A nanobody against a DUF4404 family protein

The target was a DUF4404 family protein from Alcaligenaceae.

Target sequence: MTIVKSDGGIVDACAEQAALLSKRAHKEALSGAALDAEVAALLDGFRQQIGRSGSDVEPEDVTRKLATRLRLYADTLYDEMPEAKEVLLRLAEGVERQEA

Starting nanobody, numbered sequentially along the chain: QVQLQESGGGLVQAGGSLRLSCAASGSNSSAFFRTWYRQAPGKQREWVATMLRLGTKFYASSVEGRFTLSRDNAKNTVYLQMNSLKPEDTAVYYCNLYVDGVQYWGQGTQVTVSS

A model of the two together, with the target as the first chain:
Amino acid sequence: MTIVKSDGGIVDACAEQAALLSKRAHKEALSGAALDAEVAALLDGFRQQIGRSGSDVEPEDVTRKLATRLRLYADTLYDEMPEAKEVLLRLAEGVERQEA
Amino acid sequence: QVQLQESGGGLVQAGGSLRLSCAASGSNSSAFFRTWYRQAPGKQREWVATMLRLGTKFYASSVEGRFTLSRDNAKNTVYLQMNSLKPEDTAVYYCNLYVDGVQYWGQGTQVTVSS
Repeated sequence: MTIVKSDGGIVDACAEQAALLSKRAHKEALSGAALDAEVAALLDGFRQQIGRSGSDVEPEDVTRKLATRLRLYADTLYDEMPEAKEVLLRLAEGVERQEA
Repeated sequence: QVQLQESGGGLVQAGGSLRLSCAASGSNSSAFFRTWYRQAPGKQREWVATMLRLGTKFYASSVEGRFTLSRDNAKNTVYLQMNSLKPEDTAVYYCNLYVDGVQYWGQGTQVTVSS
């Protein structure tokens, strides 16, 4: 039996999911409604994962760490992969709005 | 505290190969991501490649297909395999690691590609 004391890897898992969508968006030139649907679905999944993070982890701390991570990934990629950068920034903004 | 050490640079003919290493040590060495940058004389620093914590890899368009990231988690080391090198790849290559709001940089390793 394992007791989760930190975010339980949620920030890592969500950030990797975001990175995978950003990579796919770049490679497949996803745009418009198809991309909007993927972003919305991923944000909904993030909200569910953050909400299940256990009593030792404040949802707002996980949200802040995730948004920070996504913006950092976007800064790393922004000059070379504009589609990936845009996806990461949209996901970061969406995560931040979940606190409101 | 985290310390980064790049190695593997050198002089190589165009078309040749080098493997760069970035070894991390210290109490915060498990990183969110590990990134390679390069800087040629008189130019701005250029992003080259990033490996995320769980292994997802991104490459600059100028190196994709020629450079490959890998890692050895037991040694806390990330590698950049550079194949089909061109004179344009000549630069000092830097490893960067980001942990908890702090960036750590290595000292750089020189790569020189001659025609």

All structures and effects on binding described here came from computation, and none was measured.

Round 1 tried F58W, which left the modelled interaction about unchanged. In the nanobody's CDR2, Phe58 lay against target Ala19, Lys23, Leu77 and Met81. Tryptophan kept those partners and reached target Ser22, while binder Glu64 gained a salt bridge to target Lys27. The site seemed to have room for a larger ring without rewarding it, and the starting sequence remained the working design.

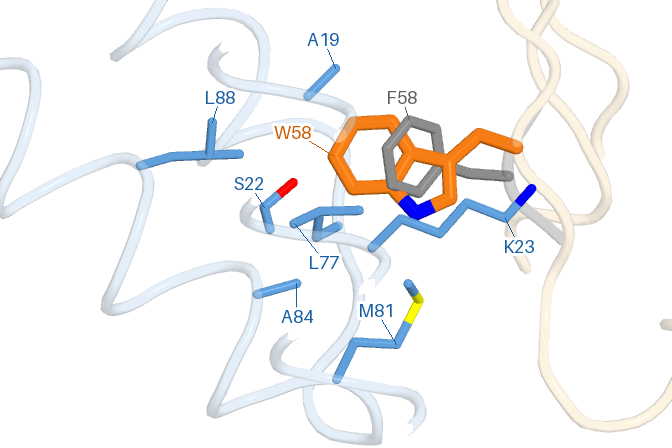
F58W, with the old side chain in gray, the new one in orange and target residues including Ala19, Ser22, Lys23, Leu77 and Met81 in blue. The close-ups each come from a single predicted structure, whose polar contacts are dashed; the text counts only contacts that most of the models share.

In round 2, F33S/L52I made the modelled interaction weaker and was dropped. Phe33 in CDR1 had covered target Leu72 and Tyr73, and Leu52 in CDR2 had touched target Glu16 and Tyr73. The variant could not be placed reliably. Losing nonpolar surface around that tyrosine was a plausible cause, though the two mutations were not separated.

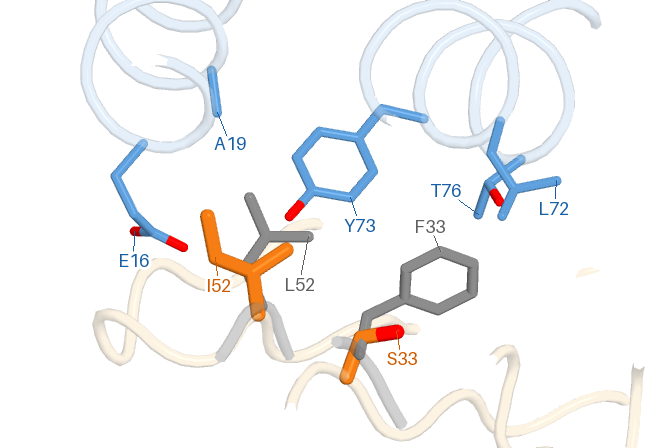
L52I and F33S laid onto the earlier design's pose, beside target Glu16, Leu72 and Tyr73.

F32T/K57T, in round 3, strengthened the modelled interaction and became the working design. Thr32 in CDR1 rested against target Arg69 as phenylalanine had, and Thr57 in CDR2 kept the backbone hydrogen bond to target Lys23. The salt bridge from binder Glu64 to target Lys27 appeared again, though it had brought no evident benefit in round 1. Less bulk at position 32 or less positive charge near the target's lysines may have helped, but neither mutation could be credited alone.

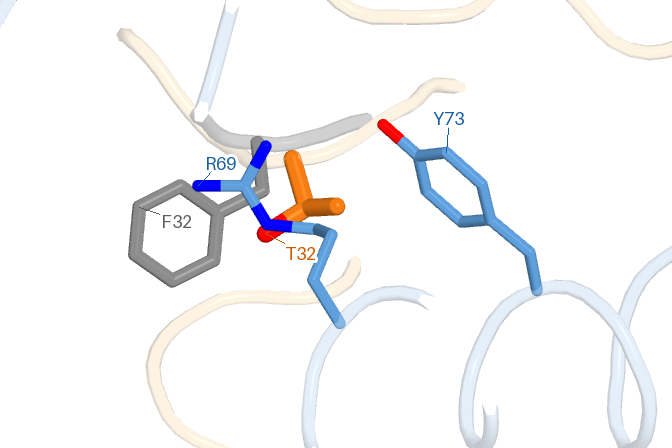
F32T beside target Arg69 and Tyr73.

Round 4 combined S30K/T56L/Y98F and was inferior by the score, so it was set aside. Position 30 in CDR1 had no lasting contact with either side chain, and position 98 in CDR3 stayed against target Leu72. The clearest change was in CDR2, where Thr56 had hydrogen bonded to target Glu16 through both side chain and backbone. Leucine traded those bonds for nonpolar contact with target Ala19 and Leu20, possibly a poor exchange, although the other mutations could have contributed.

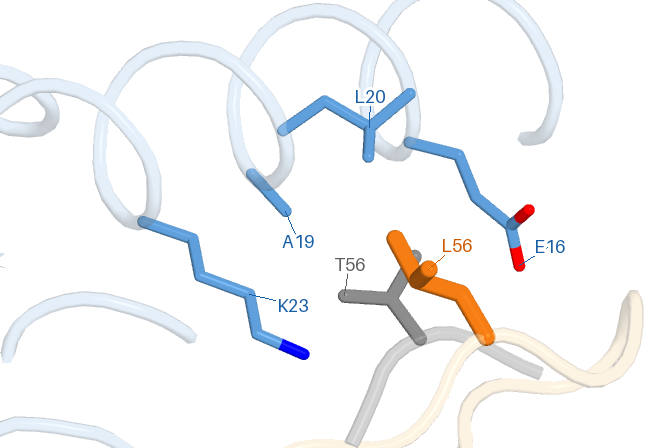
T56L among target Glu16, Ala19, Leu20 and Lys23.

With S29G in round 5, the modelled interaction became much weaker, and serine was retained. Ser29 in CDR1 had made no consistent contact with the target, yet the variant had no dependable pose. The contacts did not explain this. Glycine allows more backbone freedom and might have loosened the loop carrying binder Thr32 and Phe33.

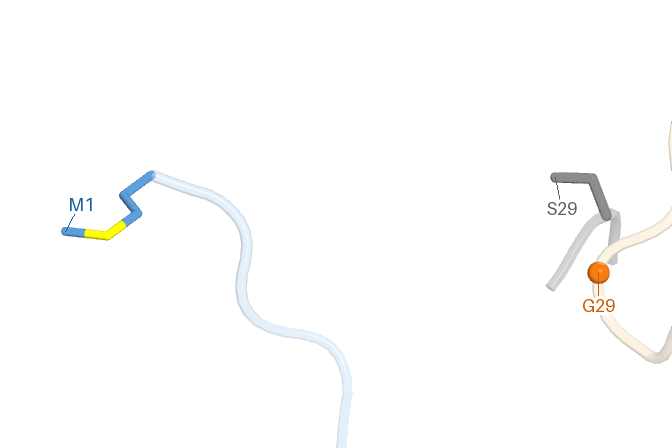
S29G shown with target Met1.

Round 6 introduced R53W, which was far inferior by the score and was discarded. Arg53 in CDR2 had lain against target Asp12 and formed a salt bridge with it. Tryptophan replaced that flexible, positive side chain with a rigid, neutral ring, and no trustworthy placement emerged. The result suggested that the charge pair mattered, though the ring's bulk could also have interfered.

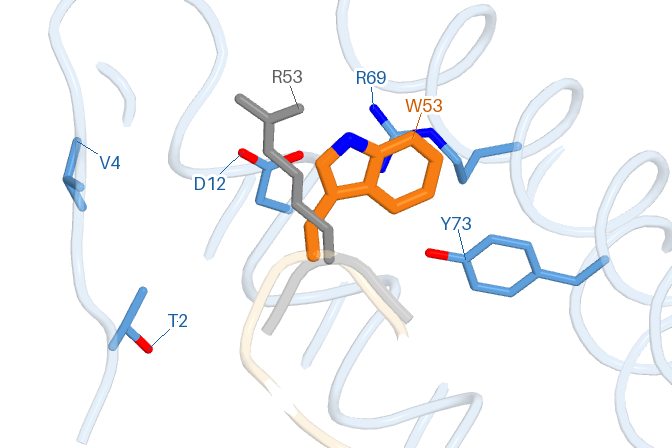
R53W with target Asp12, Arg69 and Tyr73.

L52K weakened the modelled interaction greatly in round 7 and was not kept. In the working design, binder Leu52 sat against the ring of target Tyr73. The lysine variant's pose was too uncertain to read contacts from. A likely difficulty was the cost of drawing a charged amine out of water into a site that had accommodated a hydrocarbon side chain.

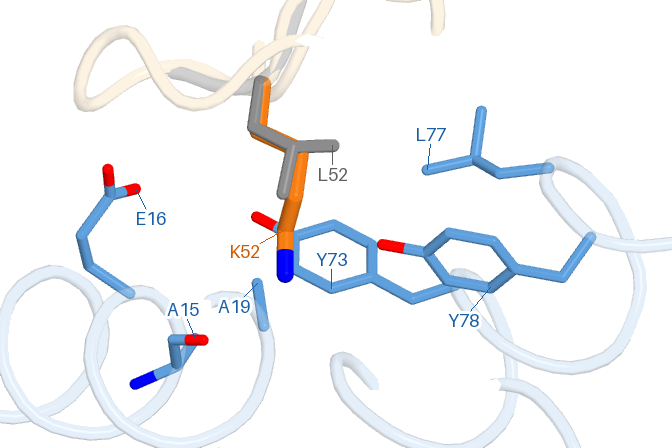
L52K laid onto the earlier design's pose, near target Glu16, Ala19, Tyr73 and Leu77.

Round 8 paired T56D/F58L and proved far inferior by the score, leaving the working design as it was. Binder Thr56 had hydrogen bonded to target Glu16, and binder Phe58 had met target Ala19, Lys23 and Met81. No reliable complex was predicted for the variant. Aspartate would be expected to repel the glutamate, and leucine offers less surface than a phenyl ring, so either could have been responsible.

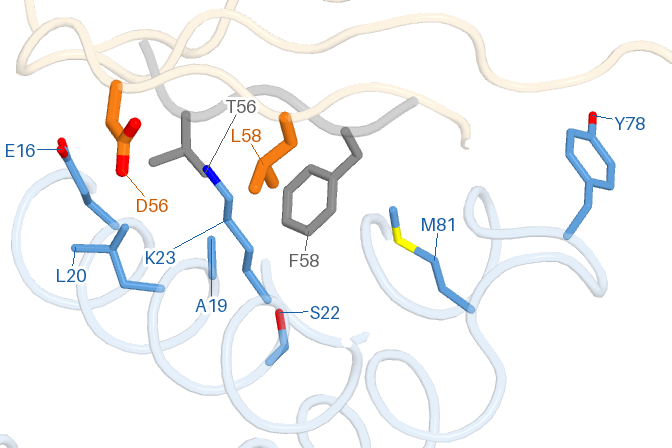
F58L and T56D with target Glu16, Ala19, Lys23 and Met81.

In round 9, T56I/F58Y made the modelled interaction much weaker and was rejected. The new contacts could not be established. Isoleucine is branched like threonine but lacks the hydroxyl that had bonded to target Glu16, while tyrosine added a hydroxyl to the ring that had faced target Ala19 and Met81. Polarity may have been mismatched at either site or at both.

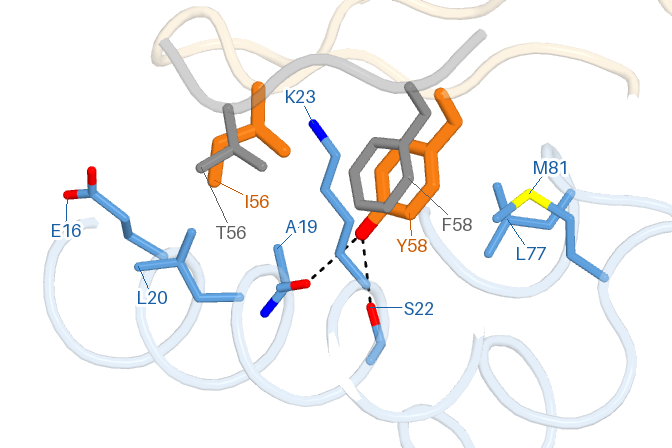
F58Y and T56I with target Glu16, Ala19, Lys23, Leu77 and Met81.

Round 10 tested T56N alone, and the variant was inferior by the score. Binder Asn56 still touched and hydrogen bonded to target Glu16, but the backbone bond was gone. Binder Leu52 gained contact with the same glutamate, whereas binder Trp47 and Phe58 lost target Glu80 and Met81, respectively. A polar side chain was apparently not enough, and threonine, which was kept, may have seated the backbone better.

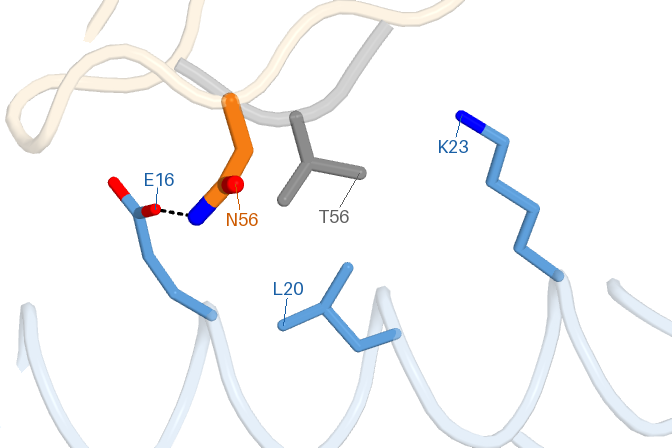
T56N beside target Glu16, Leu20 and Lys23.

T32W, in round 11, sharply weakened the modelled interaction and went no further. Thr32 in CDR1 had leaned on target Arg69, and with tryptophan the nanobody's position became uncertain. Aromatic rings can stack well on arginine, and the original phenylalanine had made this contact, so the larger indole may simply have been too much for the space.

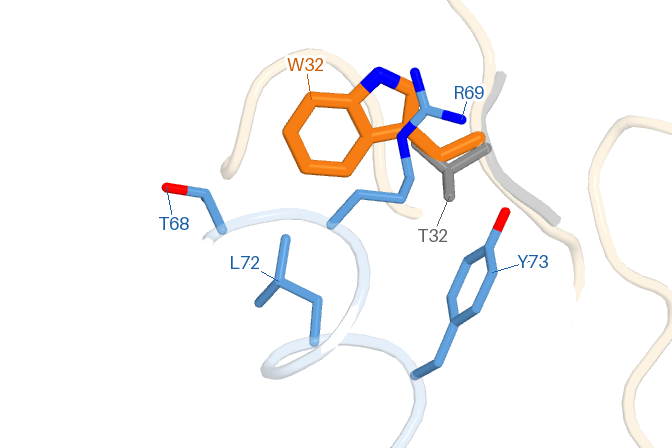
T32W near target Thr68, Arg69, Leu72 and Tyr73.

Round 12 made the mutation F58T, which was far inferior by the score and was abandoned. The ring of binder Phe58 had spanned target Ala19, Lys23 and Met81, and without it no credible pose was found. Since tryptophan had been tolerated in round 1, this patch probably needed a broad hydrophobic side chain, which a short, polar threonine could not supply.

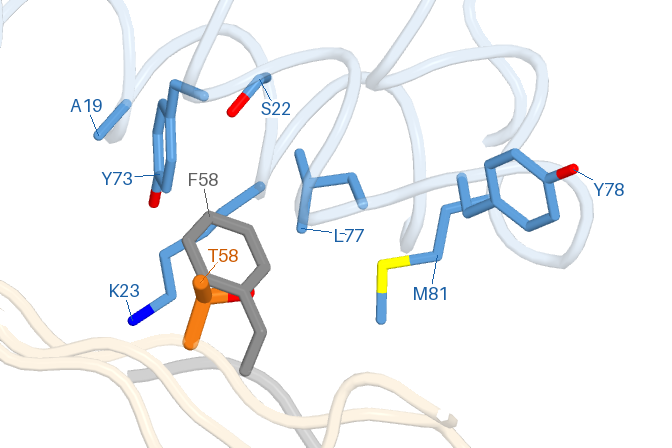
F58T among target Ala19, Ser22, Lys23, Leu77 and Met81.

The modelled interaction got weaker with S27T in round 13, so serine stayed. Neither side chain at this CDR1 position engaged the target consistently, but farther along the loop, binder Phe33 lost its contact with target Thr76. The added methyl group may have acted indirectly by shifting the loop.

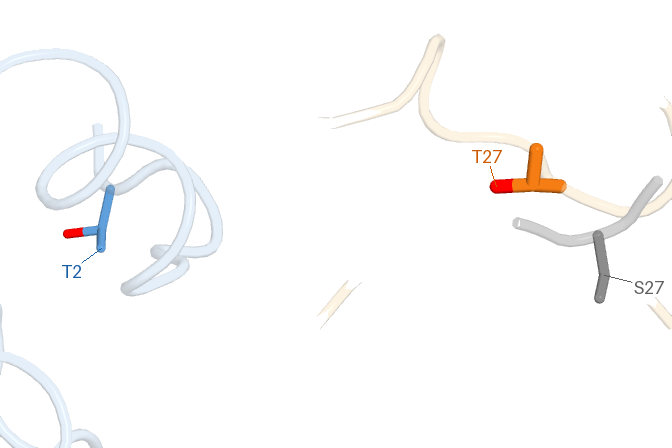
S27T shown with target Thr2.

Round 14 brought S27Y/N28Q/L54N, a combination far inferior by the score that was not adopted. Ser27 and Asn28 in CDR1 had no regular target partners, while Leu54 in CDR2 had lain along target Asp12 and Glu16. The variant's placement was unresolved. Leucine can cover the carbon portions of acidic side chains, and asparagine may have done this poorly, but an effect of the CDR1 mutations was also possible.

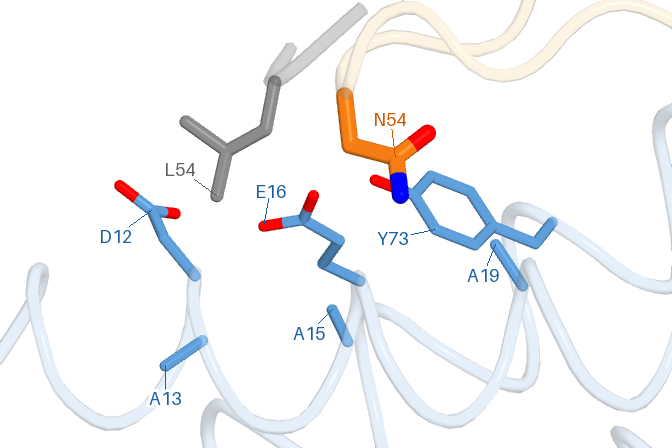
L54N near target Asp12, Ala13, Ala15 and Glu16.

In round 15, N28I made the modelled interaction stronger and entered the working design. Like asparagine, Ile28 in CDR1 had no persistent contact with the target, and the differences appeared elsewhere. Binder Trp47 exchanged target Glu80 for Tyr78, binder Thr56 reached target Ala19, and binder Thr57 added a hydrogen bond to target Lys23. The nanobody seemed to have settled a little differently, though the contacts did not show how the mutation caused this.

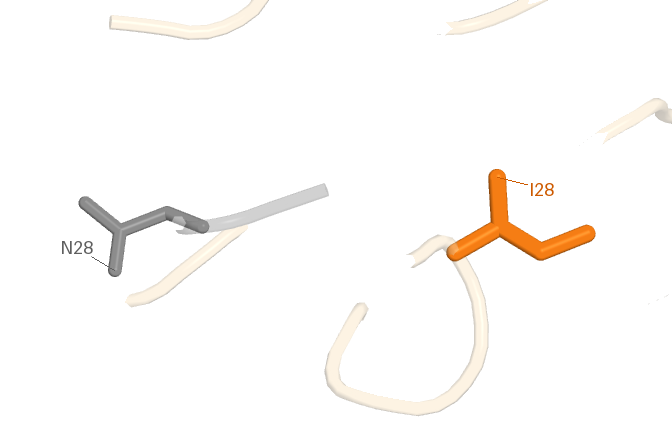
N28I with the old binder laid onto the new pose and no target residue close enough to draw.

R53K, in round 16, was superior by the score and was carried forward. Binder Lys53 preserved the close contact and salt bridge with target Asp12, and it remained near the like charge of target Arg69. Its backbone gained a hydrogen bond to target Tyr73, and binder Trp47 recovered target Glu80. Taken with R53W, this suggested that the site favored a positive charge, with the slimmer lysine perhaps letting CDR2 fit more closely.

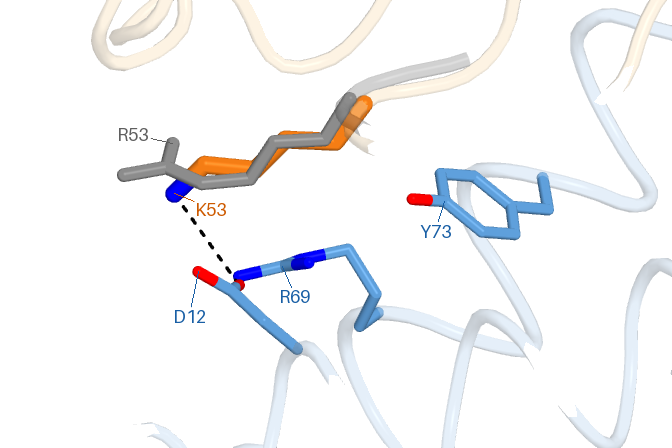
R53K beside target Asp12, Arg69 and Tyr73.

Round 17 applied F33L/L52Y/V102Q, and the modelled interaction got stronger, so all three joined the working design. Binder Leu33 kept phenylalanine's contacts with target Leu72 and Thr76 and added Tyr73. Where binder Leu52 had touched only target Tyr73, tyrosine also reached target Ala19 and hydrogen bonded to target Thr76 and the backbone of Tyr73. Binder Thr32 regained target Arg69, while position 102 in CDR3 had no stable contact before or after. An uncharged ring with a hydrogen-bonding tip plausibly suited position 52, but its contribution was not isolated.

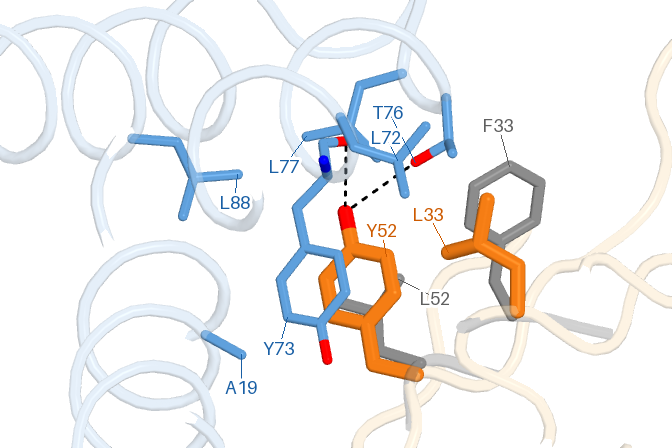
L52Y and F33L among target Ala19, Leu72, Tyr73 and Thr76.

The best design overall carried N28I/F32T/F33L/L52Y/R53K/K57T/V102Q. It was far superior to the start by the score, and its interface was predicted with confidence.

Final sequence: QVQLQESGGGLVQAGGSLRLSCAASGSISSATLRTWYRQAPGKQREWVATMYKLGTTFYASSVEGRFTLSRDNAKNTVYLQMNSLKPEDTAVYYCNLYVDGQQYWGQGTQVTVSS

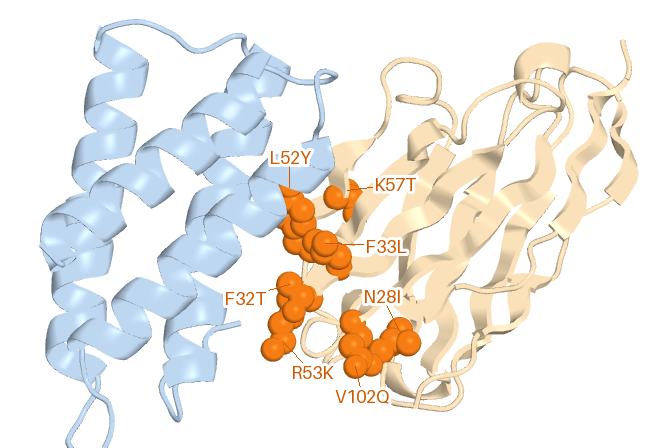
The whole final complex, with the target in pale blue, the binder in pale orange and side chains that differ from the start as orange spheres.

The predictions favored a binder whose CDR2 matched the mixed chemistry of the target's helices. That meant a positive residue at position 53, preferably lysine, for target Asp12, and threonine at 56 to hydrogen bond with target Glu16. Position 58 called for a large hydrophobic ring, phenylalanine or tryptophan, against target Lys23, Leu77 and Met81. Binder Tyr52 linking target Ala19, Tyr73 and Thr76, binder Leu54 along target Asp12 and Glu16, and binder Thr57 bonded to target Lys23 completed the loop, although the evidence for these choices came from combined mutations.

In CDR1, the favored design had a compact threonine at 32 beside target Arg69 and a hydrophobic residue at 33 over target Leu72, Tyr73 and Thr76. CDR3 contributed Tyr98 against target Leu72. The framework also took part, though it was never mutated: binder Tyr37, Trp47 and Ser61 met the target loop holding Tyr78, Glu80 and Met81, and binder Glu64 paired with target Lys27.

The predictions argued against tryptophan at binder positions 32 and 53, lysine at 52, replacing Thr56, and a small polar residue at 58. They also favored care in the part of CDR1 without direct contacts, where isoleucine at 28 strengthened the modelled interaction but threonine at 27 and especially glycine at 29 weakened it.